Designing a Helical Minibinder for the Major Tail Protein

The site on the major tail protein posed a chemical problem: its strands mixed hydrophobic side chains with charged and polar groups. A helical binder had to cover the former without depriving the latter of hydrogen-bonding partners. All structures and outcomes described here were unverified predictions from a model, not measurements.

Target sequence: MAGEVIKISSTVGVDSLVYAKLLKDDATGVDYSAVKEMEGAVKIKTSKKVASEIMWSDNKKSEIAESDGEVEVEIELRSISLSTKADIEGYPEVKDGVLDERREGEKPYLAIGWRFLKANGKYRYVWLLKGKLSQEEEEGETKKDKPNFQTTKLKGSFIERDYDDRPKFTADADEPTFTKAVGDNWFKKVYEKPVVQPPAGK

Starting binder: HTLRDYLSEEAYQELRVEFAKRLLPMNVEQLTALQFLLRIGREEGWIDAEMEQDFSELVAQAKELAEAREARHHHQ

Computed backbone of the complex, before any changes:
Amino acid sequence: MAGEVIKISSTVGVDSLVYAKLLKDDATGVDYSAVKEMEGAVKIKTSKKVASEIMWSDNKKSEIAESDGEVEVEIELRSISLSTKADIEGYPEVKDGVLDERREGEKPYLAIGWRFLKANGKYRYVWLLKGKLSQEEEEGETKKDKPNFQTTKLKGSFIERDYDDRPKFTADADEPTFTKAVGDNWFKKVYEKPVVQPPAGK
Amino acid sequence: HTLRDYLSEEAYQELRVEFAKRLLPMNVEQLTALQFLLRIGREEGWIDAEMEQDFSELVAQAKELAEAREARHHHQ
Repeated sequence: MAGEVIKISSTVGVDSLVYAKLLKDDATGVDYSAVKEMEGAVKIKTSKKVASEIMWSDNKKSEIAESDGEVEVEIELRSISLSTKADIEGYPEVKDGVLDERREGEKPYLAIGWRFLKANGKYRYVWLLKGKLSQEEEEGETKKDKPNFQTTKLKGSFIERDYDDRPKFTADADEPTFTKAVGDNWFKKVYEKPVVQPPAGK
Repeated sequence: HTLRDYLSEEAYQELRVEFAKRLLPMNVEQLTALQFLLRIGREEGWIDAEMEQDFSELVAQAKELAEAREARHHHQ
């Protein structure tokens, strides 16, 4: 019997949404490109799944599980710049104002970061650390009568990093240990936990 | 103050997951009653608009699943 699924979704408006390319993700560490703004972003929806298996026996045993760290995303933009599209899709660098929409290799993995205002007036900050995005209307679609300048939707899935099995970081201005520096620096680079290191030469 | 005010974001998200797990085996009658209880909780100020919306959406999904499940059983 196919499993039944409930999606748990959150949609927030954003005044700033950023991304970086994941350049390295293996047992020795992670590395990201410089952070860029995804201009025109207005909303982000994130979803995760809860699933179960239904059995038809009188001696049934149900098992209900949350999906393995995968987060589905949907980003609404007023429009997408050619530079952002090239970065997301893995197209060549825009030259002379022209985007060459020929994929060379695989789409890059990305991290995406944003903040949103909670109902209590304080910000929450998020980084999703590893995922891919696609423009919904670009992938083999036949457009209904939509003009080129209406909203653009990006869709994708974000997963755990190979390095440390982390899917995301969340910071919240309401947490007692939150510092102003965490919020002020959130968009400057992809967040990483401070690493306890042995003292140098000790 | 509403229930939301006493929950960290992490606790709130855990509650959403546990709630969804509890909804999956419920029948249409139970899920309809939950929709009503969520509305009452909002009207009485026990939960805020965010919580009502988030939890009602989960109940609506579970209700569609339960309706499909019950339709299959009536054909057996």

The binder met the target with helices 1 and 3. Each step changed the binder alone and was compared with the reference, the best design so far. Because changes came in groups, individual effects could only be inferred.

1. Tyrosine was put in place of both Leu24 (helix 1), which lay against target Glu4 and Ile6, and Arg69 (helix 3), which paired with that glutamate. Neither variant nor reference was the better predicted binder, and the reference stayed. In a shifted pose, Tyr24 hydrogen-bonded to the target backbone at Ile6 and Val50, while Tyr69 met target Lys60 and Lys61. These gains perhaps offset the lost salt bridge and packing.

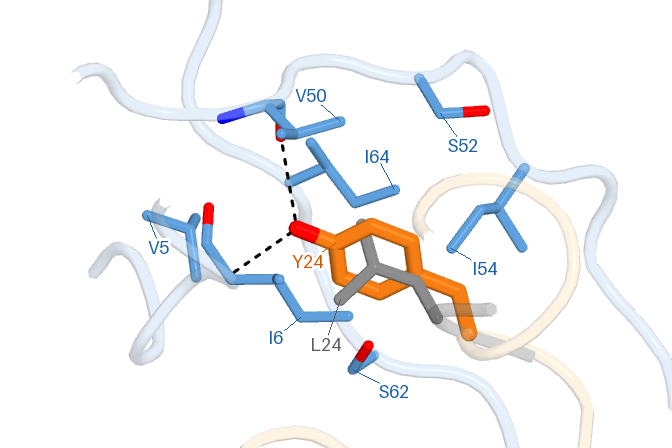
Tyrosine in place of Leu24 near target Ile6, Val50 and Ser52, with the old side chain gray, the new one orange and target residues blue. Dashes in these pictures mark polar contacts in a single prediction; some don't hold up in repeat predictions, and the text doesn't count them.

2. Tyrosine went in place of Ala20, which touched target Ile6, Ile8 and Val50, and glutamate in place of Gln61, which hydrogen-bonded to the backbone of target Lys7. Predicted binding was far looser, with no reliable pose. Tyrosine may have been too bulky, and glutamate lacked glutamine's hydrogen-bond donor.

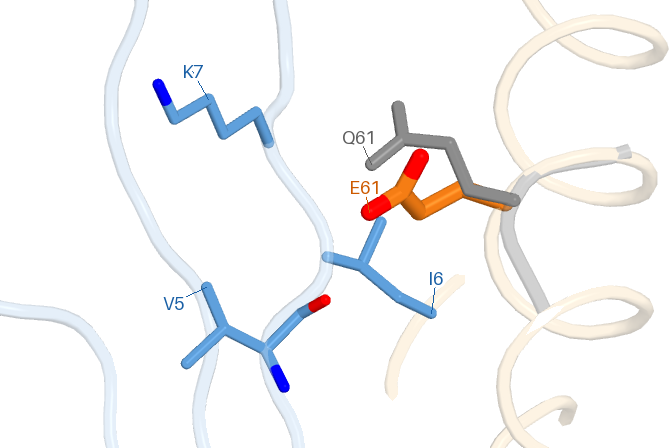
Glutamate in place of Gln61, overlaid on the earlier pose, beside target Val5, Ile6 and Lys7.

3. Aspartate was put in place of Glu10, which had no steady contact, and phenylalanine in place of Leu24, beside target Glu4 and Ile6. The changes seemed to help predicted binding, and the variant became the reference. Asp10 formed a salt bridge with target Arg124, despite the like charge of target Glu175 nearby. Phe24 covered target Glu4 to Ile6 and Val50 to Ser52, its flat ring probably bridging these strands better than leucine.

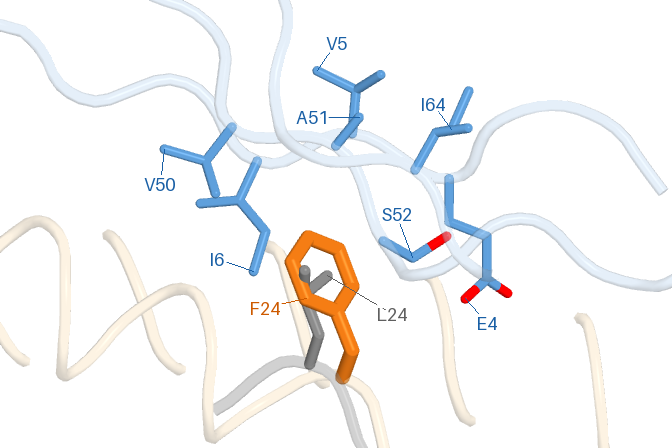
Phenylalanine in place of Leu24 among target Glu4 to Ile6 and Val50 to Ser52.

4. Glutamate went in place of Asp10, the partner of target Arg124; proline in place of Leu23, which grazed target Ile6; and glutamine in place of Leu65, against target Glu4. This variant was predicted to bind far worse and had no dependable placement. Proline, lacking a backbone NH, may have disrupted helix 1.

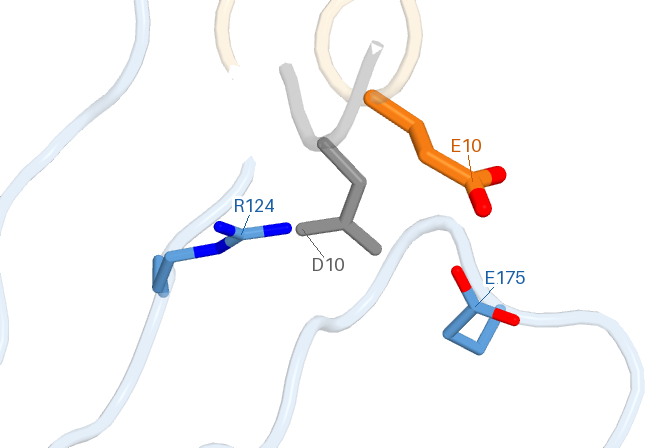
Glutamate in place of Asp10, overlaid on the earlier pose, near target Arg124 and Glu175.

5. Aspartate was put in place of Glu9, which rested on target Arg124, and leucine in place of the strand-bridging Phe24. Introducing these changes greatly lowered predicted binding. Asp9 only brushed target Lys118, and Leu24 kept just target Ile6 and Ser52. Both smaller side chains apparently lacked reach.

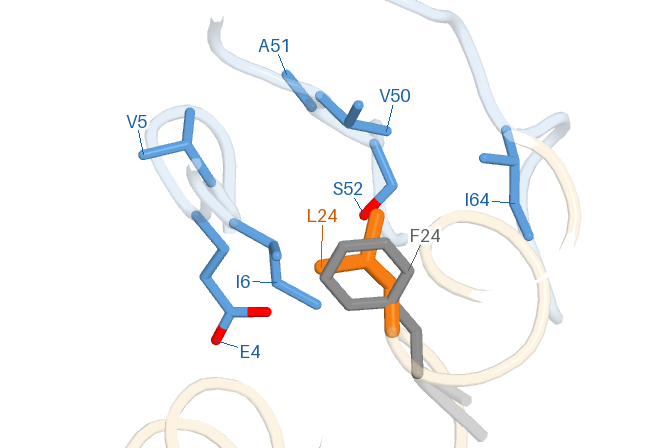
Leucine in place of Phe24 near target Ile6, Val50 and Ser52.

6. Tryptophan went in place of Leu23, asparagine in place of Phe24 and methionine in place of Gln61, all originally near target Ile6. The modelled interface was far less stable, and its geometry uncertain. Asparagine probably offered too little nonpolar surface, and methionine could not replace the hydrogen bond to target Lys7.

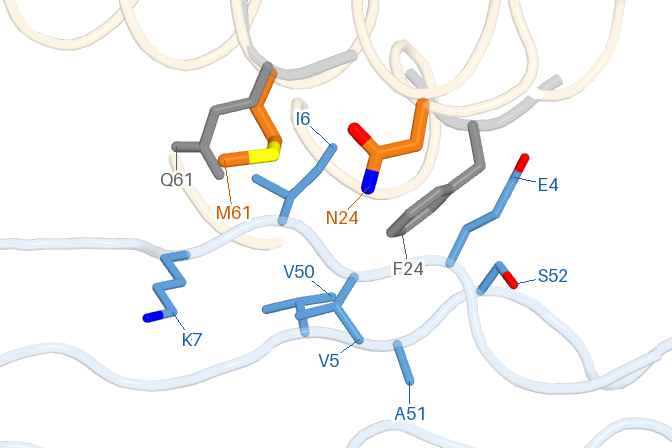
Asparagine in place of Phe24 and methionine in place of Gln61, overlaid on the earlier pose, near target Ile6, Lys7 and Val50.

7. Asparagine was put in place of Leu23, at the edge of target Ile6, and tyrosine in place of Leu58, which touched target Ile8. Of the two designs, the reference was by far the better predicted binder. No trustworthy pose emerged. Asparagine favors helices poorly, and tyrosine may have crowded the interface.

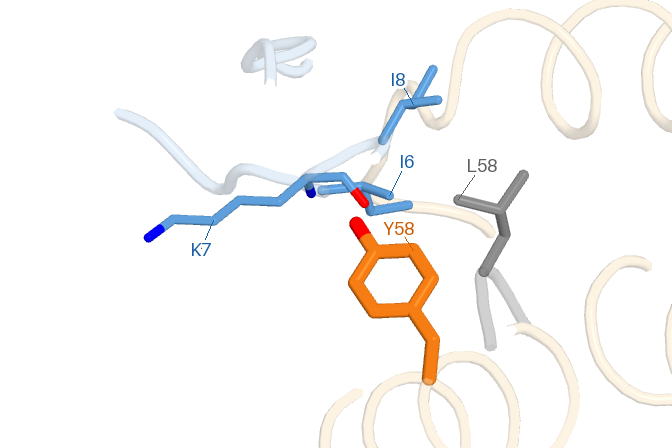
Tyrosine in place of Leu58, overlaid on the earlier pose, beside target Ile6, Lys7 and Ile8.

8. Tyrosine went in place of Asp10, paired with target Arg124, and methionine in place of Ala20, which lightly touched target Ile6 and Ile8. The computed outcome was a far looser binder without a settled position. The salt bridge was no longer possible, and position 20 again perhaps lacked room.

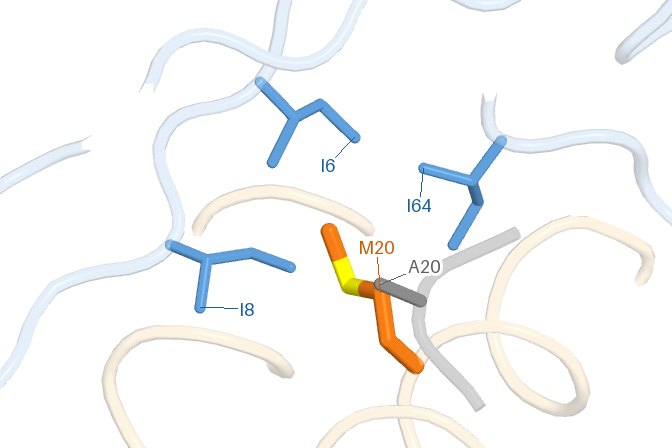
Methionine in place of Ala20 near target Ile6, Ile8 and Ile64.

9. Histidine was put in place of Arg16, which lay along target Ile8 and hydrogen-bonded to the Ser9 backbone and Ser10, and valine in place of Leu65, against target Glu4. The changes seemed to hurt predicted binding badly, leaving the pose unresolved. Histidine was probably too short to span the same residues.

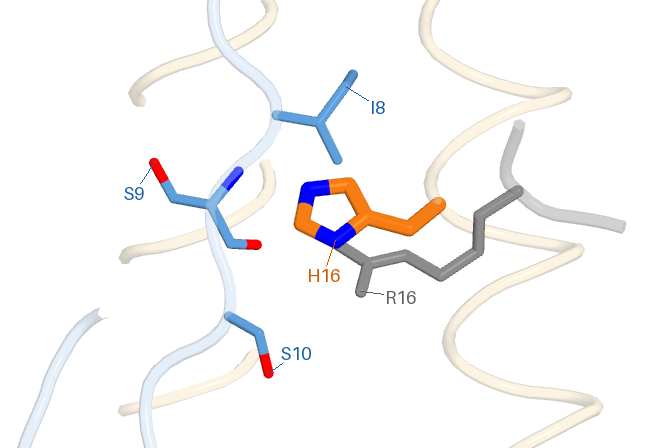
Histidine in place of Arg16 beside target Ile8, Ser9 and Ser10.

10. Asparagine went in place of Lys21, which grazed target Val50; tyrosine in place of the strand-bridging Phe24; and glutamine in place of Arg72, which grazed target Glu4. The variant bound far worse in the model, with no credible pose to explain why. Tyr24 had been tolerated in step 1, so its hydroxyl could not simply be blamed.

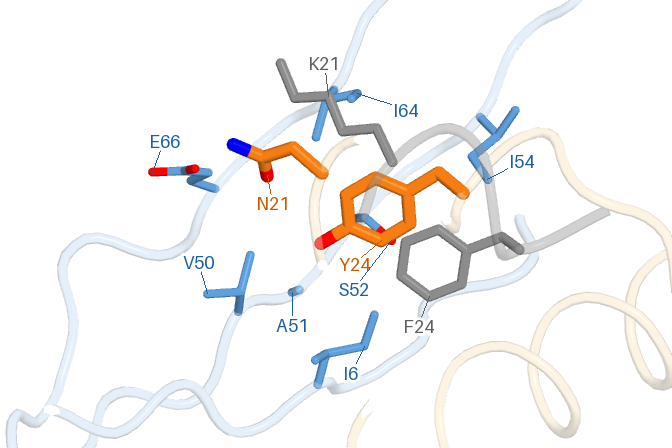
Tyrosine in place of Phe24 and asparagine in place of Lys21 near target Ile6, Val50 and Ile64.

11. Arginine was put in place of Phe24 and histidine in place of Gln61, both of which had rested on target Ile6. These changes sharply lowered expected binding. The binder adopted another pose, with Arg24 pairing with target Asp165 and His61 meeting target Tyr163 and Asp164. A charge at position 24 probably suited the original hydrophobic patch poorly.

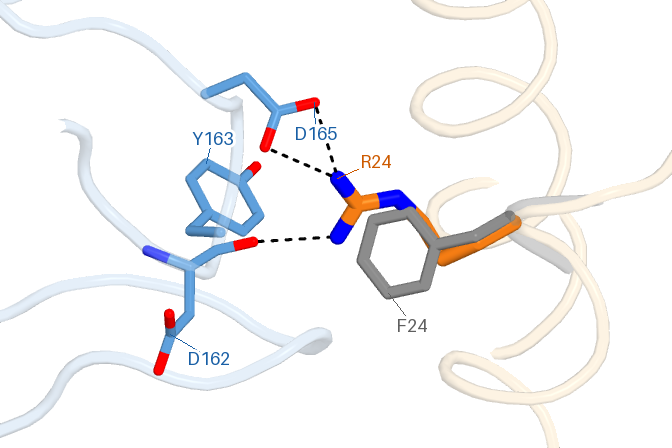
Arginine in place of Phe24, with the old binder overlaid on the new pose, near target Asp162, Tyr163 and Asp165.

12. Tyrosine went in place of Phe24 and proline in place of Leu65, both neighbors of target Glu4. The predicted interface was far less stable and could not be located with confidence. Proline plausibly distorted helix 3, although the tyrosine may have contributed.

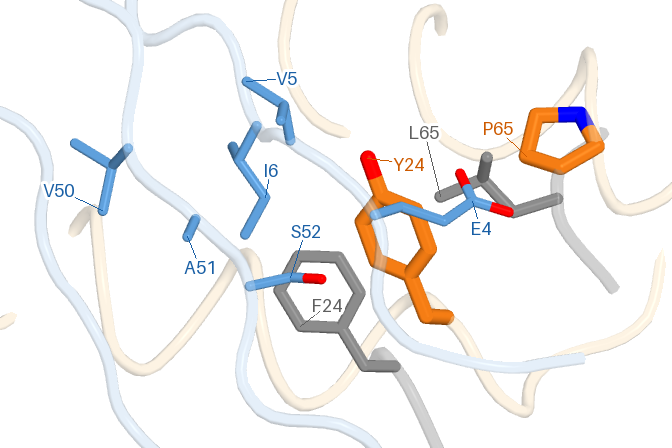
Tyrosine in place of Phe24 and proline in place of Leu65 near target Glu4, Ile6 and Val50.

13. Aspartate was put in place of Val17, against target Ile8, and tyrosine in place of Gln61, bonded to the target Lys7 backbone. The better predicted binder was the reference, by a wide margin. The variant's pose was indeterminate. Burying a carboxylate against isoleucine would be costly, and tyrosine could hardly mimic glutamine's amide.

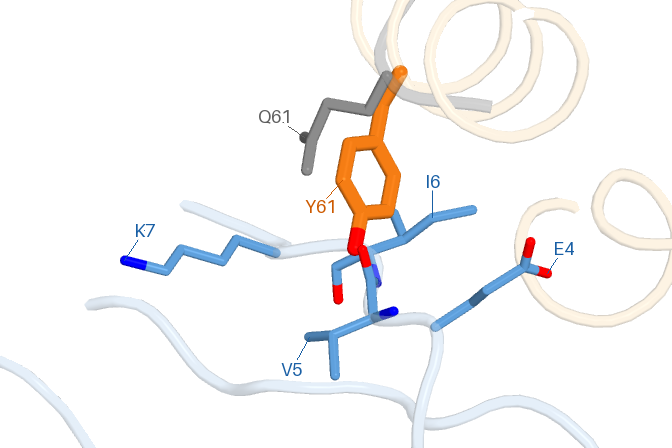
Tyrosine in place of Gln61, overlaid on the earlier pose, beside target Glu4 to Lys7.

14. Leucine went in place of the strand-bridging Phe24, and methionine in place of Leu58, against target Ile8. Predicted binding was looser. Met58 reached both target Ile6 and Ile8, but Leu24 missed target Glu4, Val5 and Val50, and binder Arg69 no longer rested on that glutamate. As in step 5, losing the ring was a likely cost.

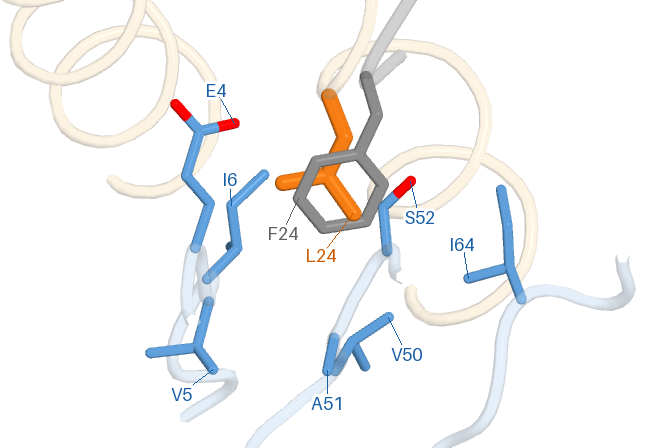
Leucine in place of Phe24 among target Glu4 to Ile6 and Val50 to Ser52.

15. Glutamate was put in place of Gln13, which brushed target Ser10, and tryptophan in place of the strand-bridging Phe24. The changes seemed to hurt considerably in the model. Glu13 gained a salt bridge with target Lys48, and Trp24 kept most of the ring's contacts except target Val50, while binder Leu65 left target Glu4. These modest differences did not explain so large a decline.

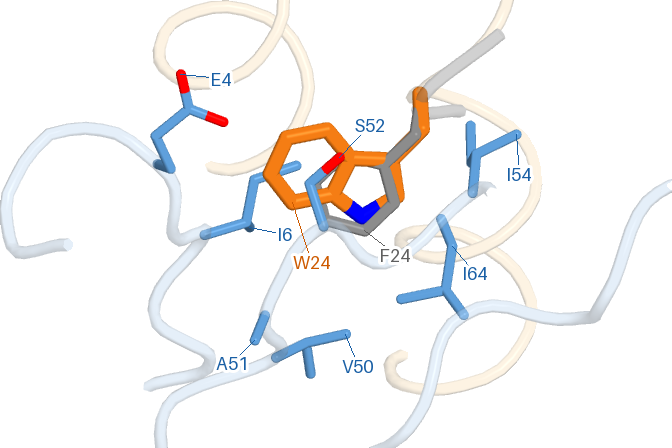
Tryptophan in place of Phe24 near target Glu4, Ile6, Val50 and Ser52.

16. Lysine went in place of Arg16, which spanned target Ile8 to Ser10, and methionine in place of Leu58, against target Ile8. This variant was predicted to bind better and became the reference. Lys16 preserved the arginine's packing and hydrogen bonds, while Met58 settled on target Ile6. Binder Glu9 now touched target Phe116, binder Gln13 hydrogen-bonded to target Ser10, and binder Glu57 paired with target Lys45. The flexible replacements perhaps let the helices seat more closely.

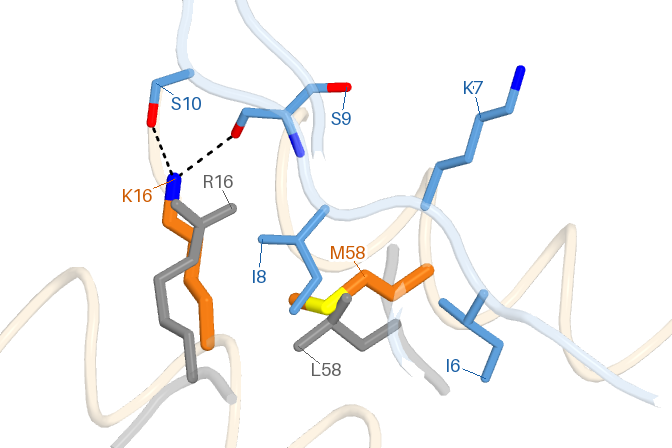
Lysine in place of Arg16 and methionine in place of Leu58 along target Ile6 to Ser10.

17. Alanine was put in place of Arg22 (helix 1), valine in place of Leu31 (helix 2) and arginine in place of Gln53 (helix 3), none of which steadily touched the target. The changes raised predicted binding and were carried into the reference. Only Arg53 reached the target, grazing Thr11, so contacts offered little explanation.

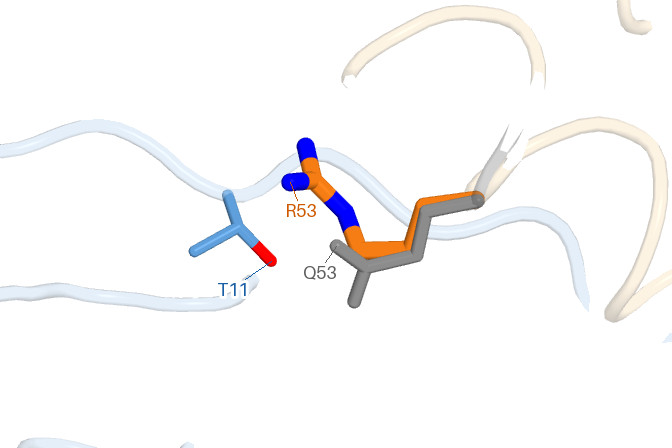
Arginine in place of Gln53 near target Thr11.

18. Glutamine went in place of both Lys16, which spanned target Ile8 to Ser10, and Arg53, near target Thr11. The modelled interface was far less stable. Gln16 kept target Ile8 and Ser9 but lost Ser10, and Gln53 merely brushed target Lys45. Binder Gln13 also lost target Ser10, and binder Val17 and Ala20 left target Ile8. Losing those hydrogen bonds, or the positive charges, probably outweighed the new packing elsewhere.

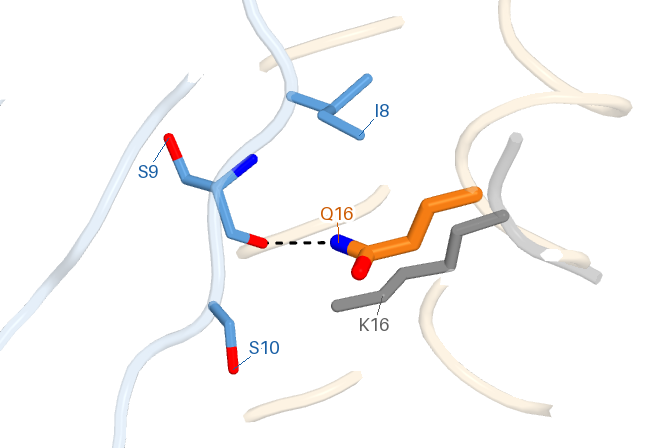
Glutamine in place of Lys16 beside target Ile8, Ser9 and Ser10.

The best design was that of step 17, predicted to bind far better than the start through a confidently modelled interface. It carried Asp10, Lys16, Ala22, Phe24, Val31, Arg53 and Met58.

Final binder: HTLRDYLSEDAYQELKVEFAKALFPMNVEQVTALQFLLRIGREEGWIDAEMERDFSEMVAQAKELAEAREARHHHQ

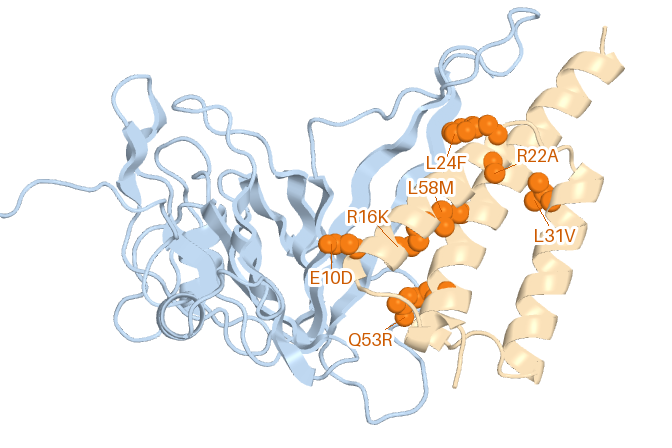
The final complex, with the target pale blue, the binder pale orange and side chains that differ from the start as orange spheres.

The predictions favored a hydrophobic center on the binder: phenylalanine at 24 across target Ile6 and Val50 to Ser52, valine at 17 and a small alanine at 20 against target Ile8, and leucine at 23 and methionine at 58 against target Ile6. Around it, they favored a long, positive hydrogen-bond donor at 16 for target Ser9 and Ser10, glutamine at 13 for target Ser10, and glutamine at 61 for the target Lys7 backbone. At the rim, binder Glu9 and Asp10 met target Arg124, binder Glu57 met target Lys45, and binder Leu65 and Arg69 met target Glu4. Although no change was tested alone, the predictions argued against proline within the helices, bulk at 20, charge at 17 or 24, and replacing either Phe24 or Gln61.